Antibody Fv designs against a cupin type-2 domain-containing protein

The target was a bacterial cupin type-2 domain-containing protein: MAEEPRIIIPSEAPGRKTSGGGDLKFFLQKEDGLTCGTFTMQPGDRLSKNVMAHPGDELYYVLKGPAYCDLPDYDNKRVEIREGQAFLIPAGTKHIPNNIPGKREAVVFYMCTKWP

The starting Fv, numbered sequentially along each chain, was: VH: DVQLQESGPSLVKPSQTLSLTCSVTGDSVSNGFWSWIRKFPGNRLEYMGYVDYEGGAYYNPSLKSRISITRDTSKNQYYLDLNSVTTEDTATYYCANGGLQYWGQGTLVTVSA VL: DIVLTQSPATLSVTPGNSVSLSCRASQSVSKDLHWYQQKSHESPRLLIKAASIRLSGIPSRFSGSGSGTDFTLSINSVETEDFGMYFCQQSESRPWTFGGGTKLEIK

Here is the predicted structure of the unmutated complex.
């Protein structure tokens, strides 16, 4: 039986604390498919202690920014994604989402076509 | 340069557990995700599963509860355990990174009485 | 599971000639289709990722095309080092699956 249409309130959504101290929320999780939600990072934090990579494509949309993403395979380039911008992370790309240089809370909508 | 190398027994008896180790250099097993693949006689390849950067695992449903993939970040190794093996599990076993770009040399495991 | 059907099973070619290898998926895999070469007693070697992106160090005579269900690996002017097995693999839907392979052999 499919779920009915409903409003999702992020503070009430299923979620967990990330290894880097971020707050990860799940709005939709399909088995072997799309996962999406938000993650929240305080100033100075990185999302995961480890370098992330996903088997699927990932897209960020910054709801409250800026947010940052470091790319180890691109000479550790730090990309700034400003509020209202999107950032595409192709499958397998090593990435480090963070708010290390940030001065305020960052909130990012994420969508990943294949969740670990 | 990322390098992977499989190690473990080449002969396992039916009903026993097949246990393999992948040793990684040039990258940390705590980053990204890390795969096991096997190639059966007759050139059929099967993706078995992976361990991810949080230590969680994905397993091919065809292997169900027989498979376990774990890691030891202090040794920079990850492991395959396949329990209750039969002769149908005879194959060359490969470890590989998540993007399947870097592969180990492969190790033939024969399941025989 | 998504079935990948490779054809032909065996392809005999004289060095210097060009060939095309086919991979067909039982349902759309978008562009999440990858090509590997495996020579005797060696590990698989990733040639092409995401249907058409050639990896660094892969000779330009290799190219990939396609999306959805029909994919092609082309080898222009086959060289003797190109003989061996070629596999396609999809990463659109888990479990990820491989095709049955095409053997490229000298005519």
């Amino acid at each position: 039986m499919a779920e009915e249409p409903r409003i999702i309130i992020p503070s009430e959504a299923p979620g967990r604390k990330t290894s880097g101290g971020g707050d990860l929320k799940f709005f939709l999780q399909k088995e072997d498919g799309l996962t999406c939600g938000t993650f929240t990072m305080q100033p100075g934090d990185r999302l995961s202690k480890n370098v992330m990579a996903h088997p699927g494509d990932e897209l960020y949309y910054v709801l409250k920014g800026p947010a940052y993403c470091d790319l180890p395979d691109y000479d550790n380039k730090r990309v700034e994604i400003r509020e209202g911008q999107a950032f595409l992370i192709p499958a397998g790309t090593k990435h480090i989402p963070n708010n290390i240089p940030g001065k305020r809370e960052a909130v990012v909508f994420y969508m990943c076509t294949k969740w670990p | 340069d990322v390098q992977l190398q499989e190690s473990g027994p080449s002969l396992v008896k039916p009903s026993q557990t097949l246990s393999l180790t992948c040793s990684v250099t040039g990258d940390s097993v705590s980053n990204g995700f890390w795969s096991w693949i096997r190639k059966f006689p007759g050139n059929r390849l099967e993706y078995m599963g992976y361990v991810d950067y949080e230590g969680g695992a994905y397993y091919n449903p065809s292997l169900k509860s027989r498979i376990s993939i774990t890691r030891d970040t202090s040794k920079n190794q990850y492991y395959l355990d396949l329990n209750s093996v039969t002769t149908e599990d005879t194959a060359t076993y490969y470890c590989a990174n998540g993007g399947l770009q870097y592969w180990g040399q492969g190790t033939l495991v024969t399941v025989s009485a | 599971d998504i079935v990948l059907t490779q054809s032909p099973a065996t392809l005999s070619v004289t060095p210097g000639n060009s060939v095309s290898l086919s991979c067909r998926a039982s349902q759309s895999v978008s562009k999440d289709l990858h090509w590997y070469q495996q020579k005797s007693h060696e590990s698989p070697r990733l040639l092409i990722k995401a249907a058409s992106i050639r990896l660094s160090g892969i000779p330009s005579r290799f190219s990939g095309s396609g999306s959805g269900t029909d994919f092609t690996l082309s080898i222009n002017s086959v060289e003797t080092e190109d003989f061996g097995m070629y596999f396609c693999q999809q990463s659109e839907s888990r479990p990820w699956t491989f095709g049955g392979g095409t053997k490229l052999e000298i005519k």

All structures and binding outcomes here were predicted, and none was tested experimentally.

The heavy Gly56Leu design was predicted to engage the target far more strongly than the starting sequence did. Glycine at this CDR-H2 position had made no steady contact, whereas leucine packed against target Pro116. Covering the nonpolar proline ring probably outweighed the loss of light Arg94's packing and salt bridge with target Asp32. This design became the parent sequence.

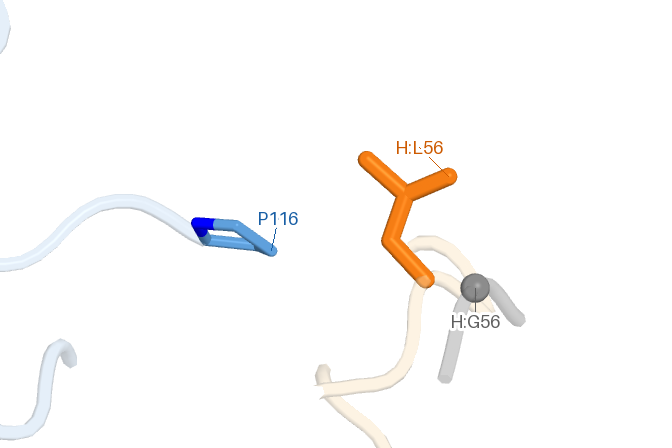
Heavy Gly56Leu beside target Pro116, with the old side chain in gray, the new one in orange and the target in blue. The close-ups each come from a single predicted structure, whose polar contacts are dashed; the discussion ignores those that don't recur across predictions.

The next design combined heavy Asn31Met, heavy Gly32Lys and light Trp96Tyr. Predicted binding was greatly diminished, and the parent sequence was kept. In CDR-H1, heavy Asn31 and Gly32 had hydrogen-bonded to the backbone of target Val51, while light Trp96 in CDR-L3 had rested on target Pro55. The variant could not be placed reliably, and no single swap could be blamed.

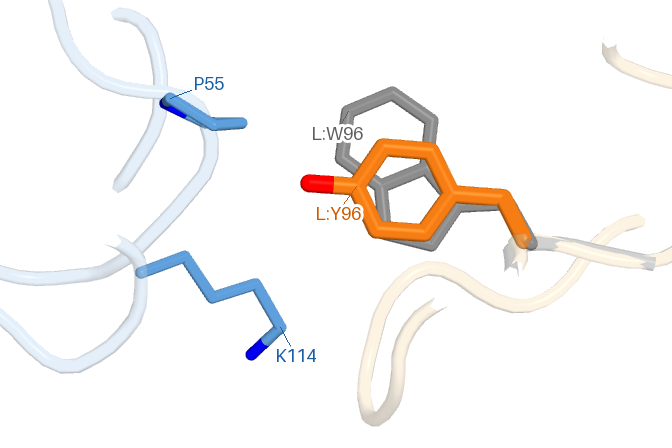
Light Trp96Tyr, laid onto the parent pose, with target Pro55 and Lys114.

The modelled effect of heavy Tyr53Arg was strongly unfavorable for binding, and the swap was dropped. This CDR-H2 tyrosine had packed against target Met52 and His54 and made a backbone hydrogen bond to target Asn50. Arginine gave no dependable pose, suggesting that a flexible, charged side chain was a poor substitute for the ring.

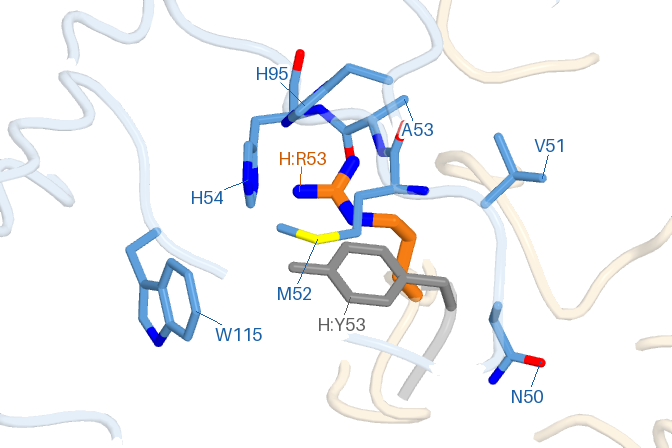
Heavy Tyr53Arg, laid onto the parent pose, with target Asn50, Met52 and His54.

Carrying heavy Gly32Phe, heavy Asp52Ile and light Ser91Tyr, the Fv was predicted to bind far worse than the parent sequence. Heavy Gly32 had bonded backbone to backbone with target Val51, while heavy Asp52 and light Ser91 had only grazed target Pro116 and Lys114, respectively. The added bulk may have crowded the interface, but there was no trustworthy pose to confirm it.

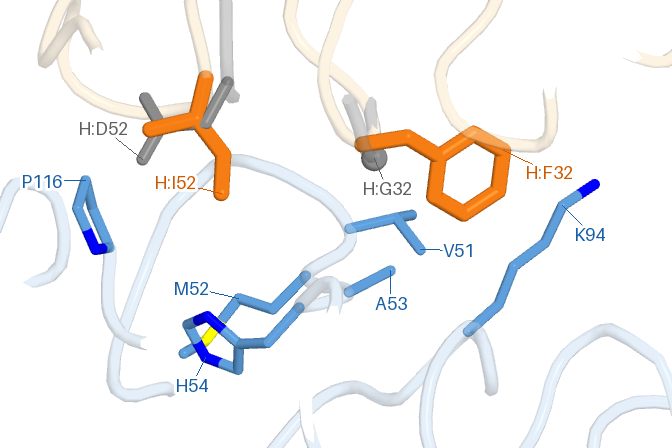
Heavy Gly32Phe and Asp52Ile with target Val51, Lys94 and Pro116.

The heavy Tyr53Leu design, set against the parent sequence, was a much weaker predicted binder. Where tyrosine had lain against target Met52 and His54, leucine yielded no reliable arrangement. Hydrophobicity alone seemed insufficient, perhaps because a branched side chain could not supply a broad, flat face.

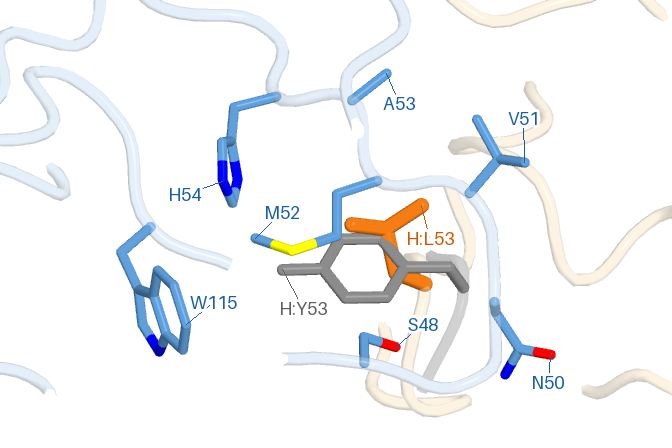
Heavy Tyr53Leu, laid onto the parent pose, with target Asn50, Met52 and His54.

The design with heavy Asp52Asn and Tyr53Phe was predicted to engage the target more strongly than the parent sequence did. Like their predecessors, heavy Asn52 brushed target Pro116, and heavy Phe53 packed against target Met52 and His54 while keeping the backbone hydrogen bond to target Asn50. The tyrosine hydroxyl thus appeared dispensable, though the unchanged contacts did not explain the gain. Both swaps entered the parent sequence.

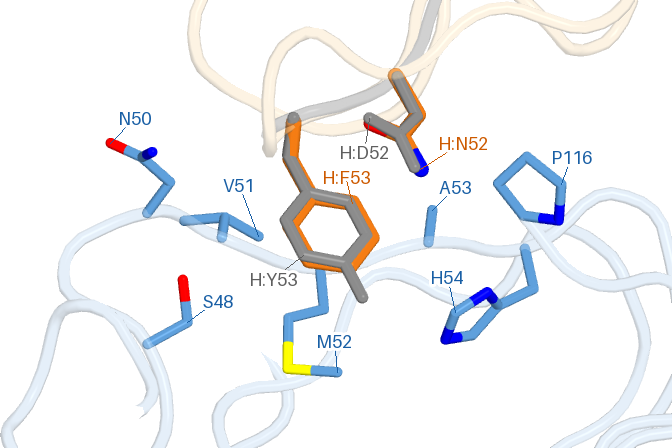
Heavy Tyr53Phe and Asp52Asn with target Asn50, Met52, His54 and Pro116.

Heavy Asn31Asp, heavy Phe53Asp and light Arg94Lys were examined together. Computed binding was sharply diminished. Heavy Asp31 preserved the contacts with target Val51, but heavy Asp53 lost the packing against target His54. Light Lys94 gave up arginine's hydrogen bonds to the backbone of target Asp32 and Trp115. A new backbone hydrogen bond from light Ser91 to target Lys114 apparently did not compensate, and the parent sequence stood.

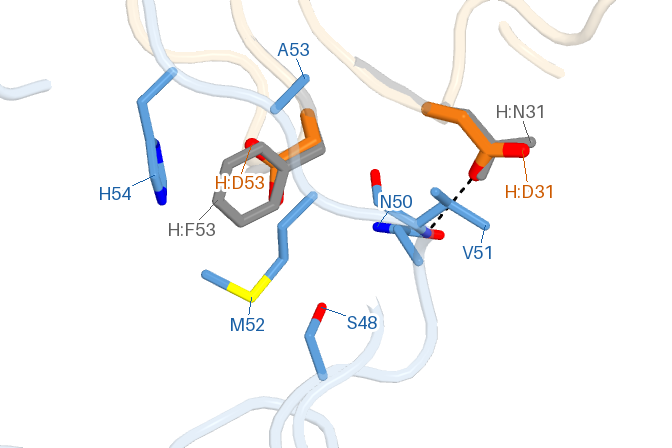
Heavy Phe53Asp and Asn31Asp with target Asn50, Val51, Met52 and His54.

On its own, light Arg94Lys had an unfavorable effect on predicted binding. The CDR-L3 arginine had bonded to the backbone of target Asp32 and Trp115 and packed against target Lys114. Lysine only skimmed target Lys114 and Trp115, although light Ser91 again gained its hydrogen bond. Since the charge was conserved, the guanidinium group's ability to bridge two backbone sites probably mattered. The milder loss suggested that the heavy swaps had also contributed in the preceding design.

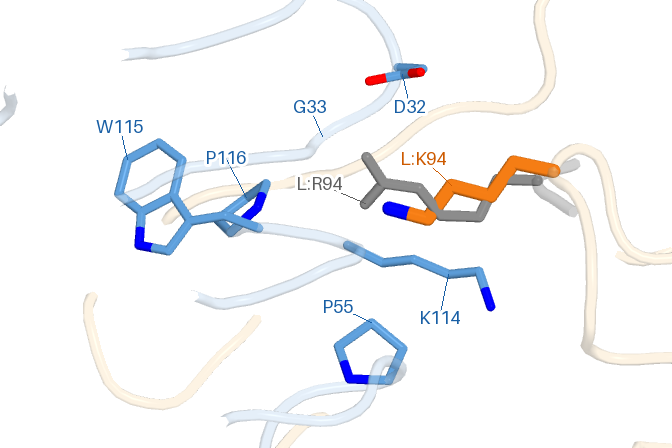
Light Arg94Lys with target Asp32, Lys114 and Trp115.

Carrying light Ser93Trp, the Fv was expected to bind about as well as the parent sequence. Serine and tryptophan alike made only glancing contact with target Lys114, so the large ring seemed to find nothing more to grip from this CDR-L3 position. The swap was not carried forward.

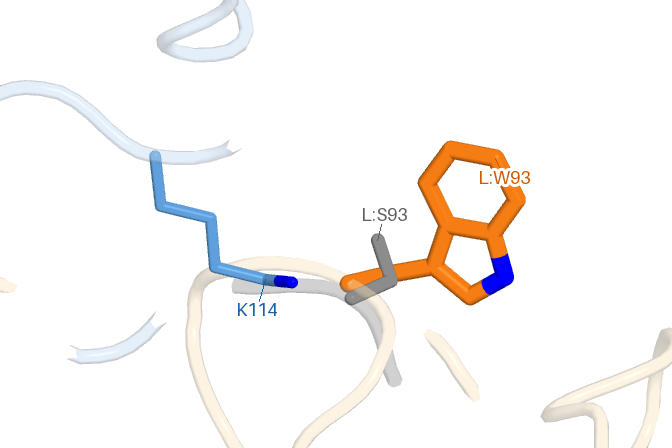
Light Ser93Trp with target Lys114.

The design with heavy Ser30Leu, Gly32Tyr and Phe33Tyr, set against the parent sequence, was a weaker predicted binder. Heavy Leu30 packed against target Asn50, which serine had scarcely reached. Heavy Tyr32 kept the backbone bond to target Val51 and added packing with target Ala53, Gly92 and Lys94, while heavy Tyr33 covered target Ala53, His54 and Pro55 as phenylalanine had. These contacts did not explain the loss, though the loop may have needed glycine's backbone freedom.

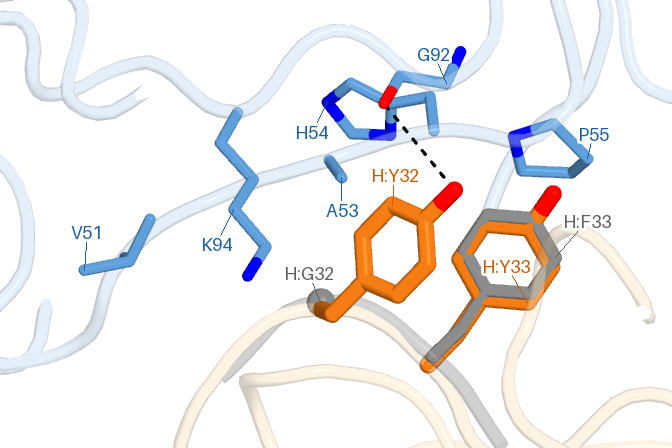
Heavy Phe33Tyr and Gly32Tyr with target Val51, Ala53, His54, Pro55, Gly92 and Lys94.

The design with heavy Phe53Asp and Leu56Gly was modelled as engaging the target far less strongly than the parent sequence did. Heavy Asp53 kept the backbone bond to target Asn50 but no longer packed against target Met52 or His54, and heavy Gly56 lost hold of target Pro116. Light Arg94 also lost its bond to target Trp115. Removing two nonpolar side chains from CDR-H2 was the likely cause.

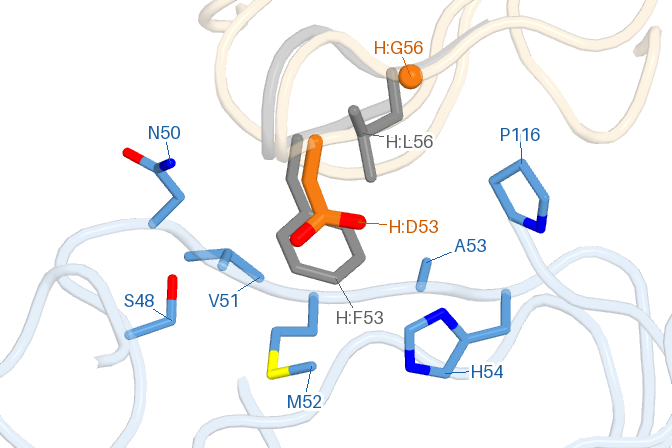
Heavy Phe53Asp and Leu56Gly with target Asn50, Met52, His54 and Pro116.

Heavy Ser30Thr, Phe53Met and Glu54Asp were examined next. Predicted binding was diminished, and the parent sequence was retained. Heavy Thr30 gained packing against target Asn50, heavy Met53 kept the ring's contact partners, and heavy Asp54 preserved glutamate's salt bridge with target Arg16. The contacts offered no clear explanation, though a flexible methionine or a shorter acid may have fitted less well.

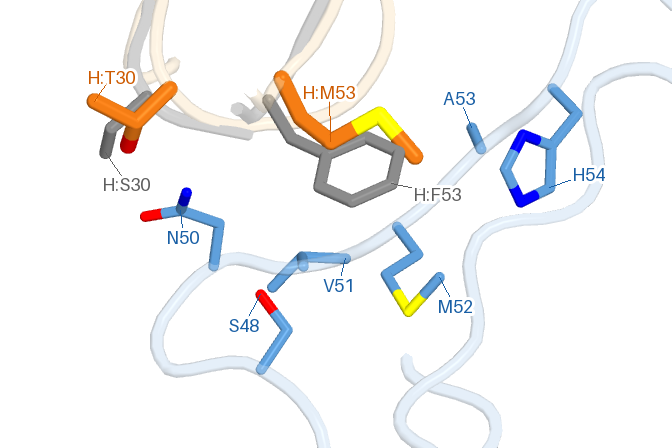
Heavy Phe53Met and Ser30Thr with target Asn50, Val51, Met52 and His54.

The joint effect of heavy Gly32Arg and Leu56Asn was strongly unfavorable for computed binding. The original residues had supplied the backbone bond to target Val51 and the packing against target Pro116, and the variant had no credible pose. Either a bulky charge in place of glycine or a polar amide in place of leucine could have been responsible.

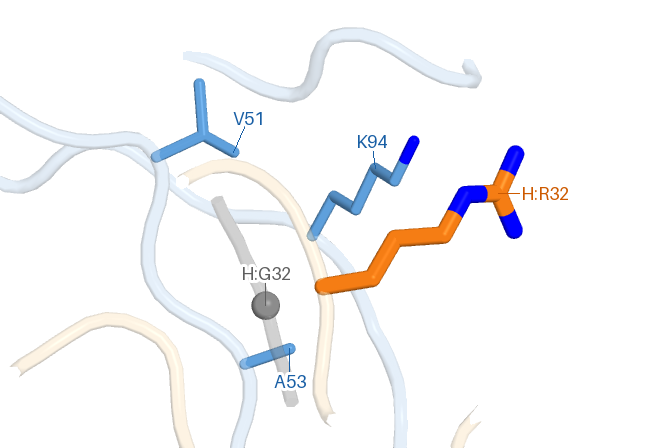
Heavy Gly32Arg, laid onto the parent pose, with target Val51, Ala53 and Lys94.

Carrying heavy Phe53Leu and Glu54Ser, the Fv was predicted to bind far worse than the parent sequence. The swaps removed both the ring lying against target Met52 and His54 and the charge paired with target Arg16, and the complex could not be modelled with confidence. Leucine at heavy position 53 had already fared badly alone, so the serine's share remained unclear.

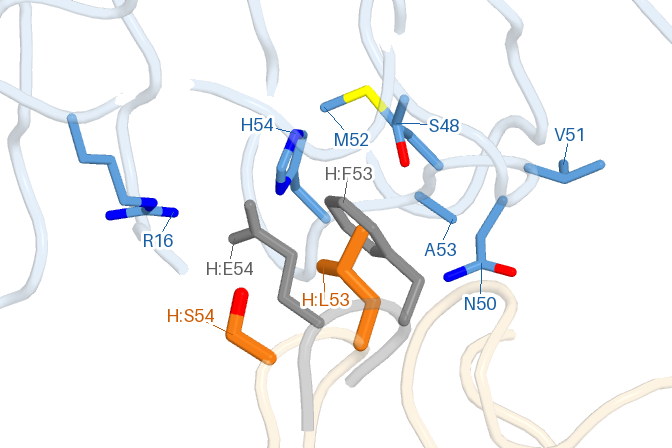
Heavy Phe53Leu and Glu54Ser with target Arg16, Met52 and His54.

The design with heavy Ser30Val, Asn31Thr and Phe33Tyr, set against the parent sequence, was a stronger predicted binder. Heavy Val30 turned a marginal contact with target Asn50 into packing. Heavy Thr31 lost asparagine's hydrogen bond to target Val51 but packed against both that residue and target Lys94, and heavy Tyr33 stayed on target Ala53, His54 and Pro55. Closer packing by the two small branched residues may have helped, although no swap was isolated. All three were kept.

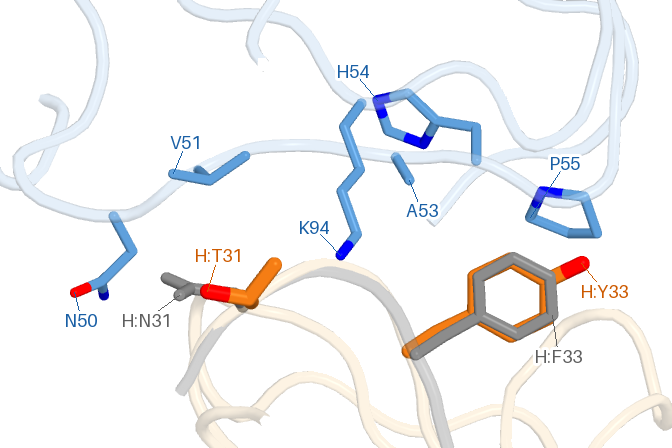
Heavy Phe33Tyr and Asn31Thr with target Val51, Ala53, His54, Pro55 and Lys94.

The best design carried heavy Ser30Val, Asn31Thr, Phe33Tyr, Asp52Asn, Tyr53Phe and Gly56Leu, with the light chain unchanged. It had a confidently modelled interface and was predicted to bind far better than the starting Fv. Its sequence was: VH: DVQLQESGPSLVKPSQTLSLTCSVTGDSVVTGYWSWIRKFPGNRLEYMGYVNFEGLAYYNPSLKSRISITRDTSKNQYYLDLNSVTTEDTATYYCANGGLQYWGQGTLVTVSA VL: DIVLTQSPATLSVTPGNSVSLSCRASQSVSKDLHWYQQKSHESPRLLIKAASIRLSGIPSRFSGSGSGTDFTLSINSVETEDFGMYFCQQSESRPWTFGGGTKLEIK

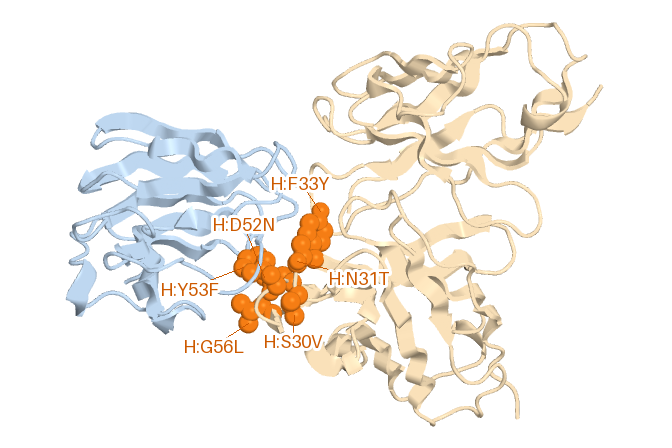
The final complex, with the target in pale blue, the Fv in pale orange and the side chains that differ from the start as orange spheres.

Against this target, the predictions favored a CDR-H2 with an aromatic ring at heavy 53 for target Met52 and His54, a nonpolar leucine at heavy 56 for target Trp115 and Pro116, and glutamate at heavy 54 for target Arg16, Ser19 and Ser48. In CDR-H1, where swaps were only tried in groups, they favored small branched residues at heavy 30 and 31, glycine at heavy 32 against the backbone of target Val51, and an aromatic ring at heavy 33 over target Ala53 to Pro55. Arginine was preferred at light 94, reaching the backbone of target Asp32 and Trp115. The best design also retained heavy Asp27's salt bridge with target Lys94, light Glu92's backbone bond to target Lys114 and light Trp96's packing against target Pro55. The predictions argued against nonaromatic residues at heavy 53, glycine at heavy 56, lysine at light 94 and, less certainly, large side chains at heavy 32.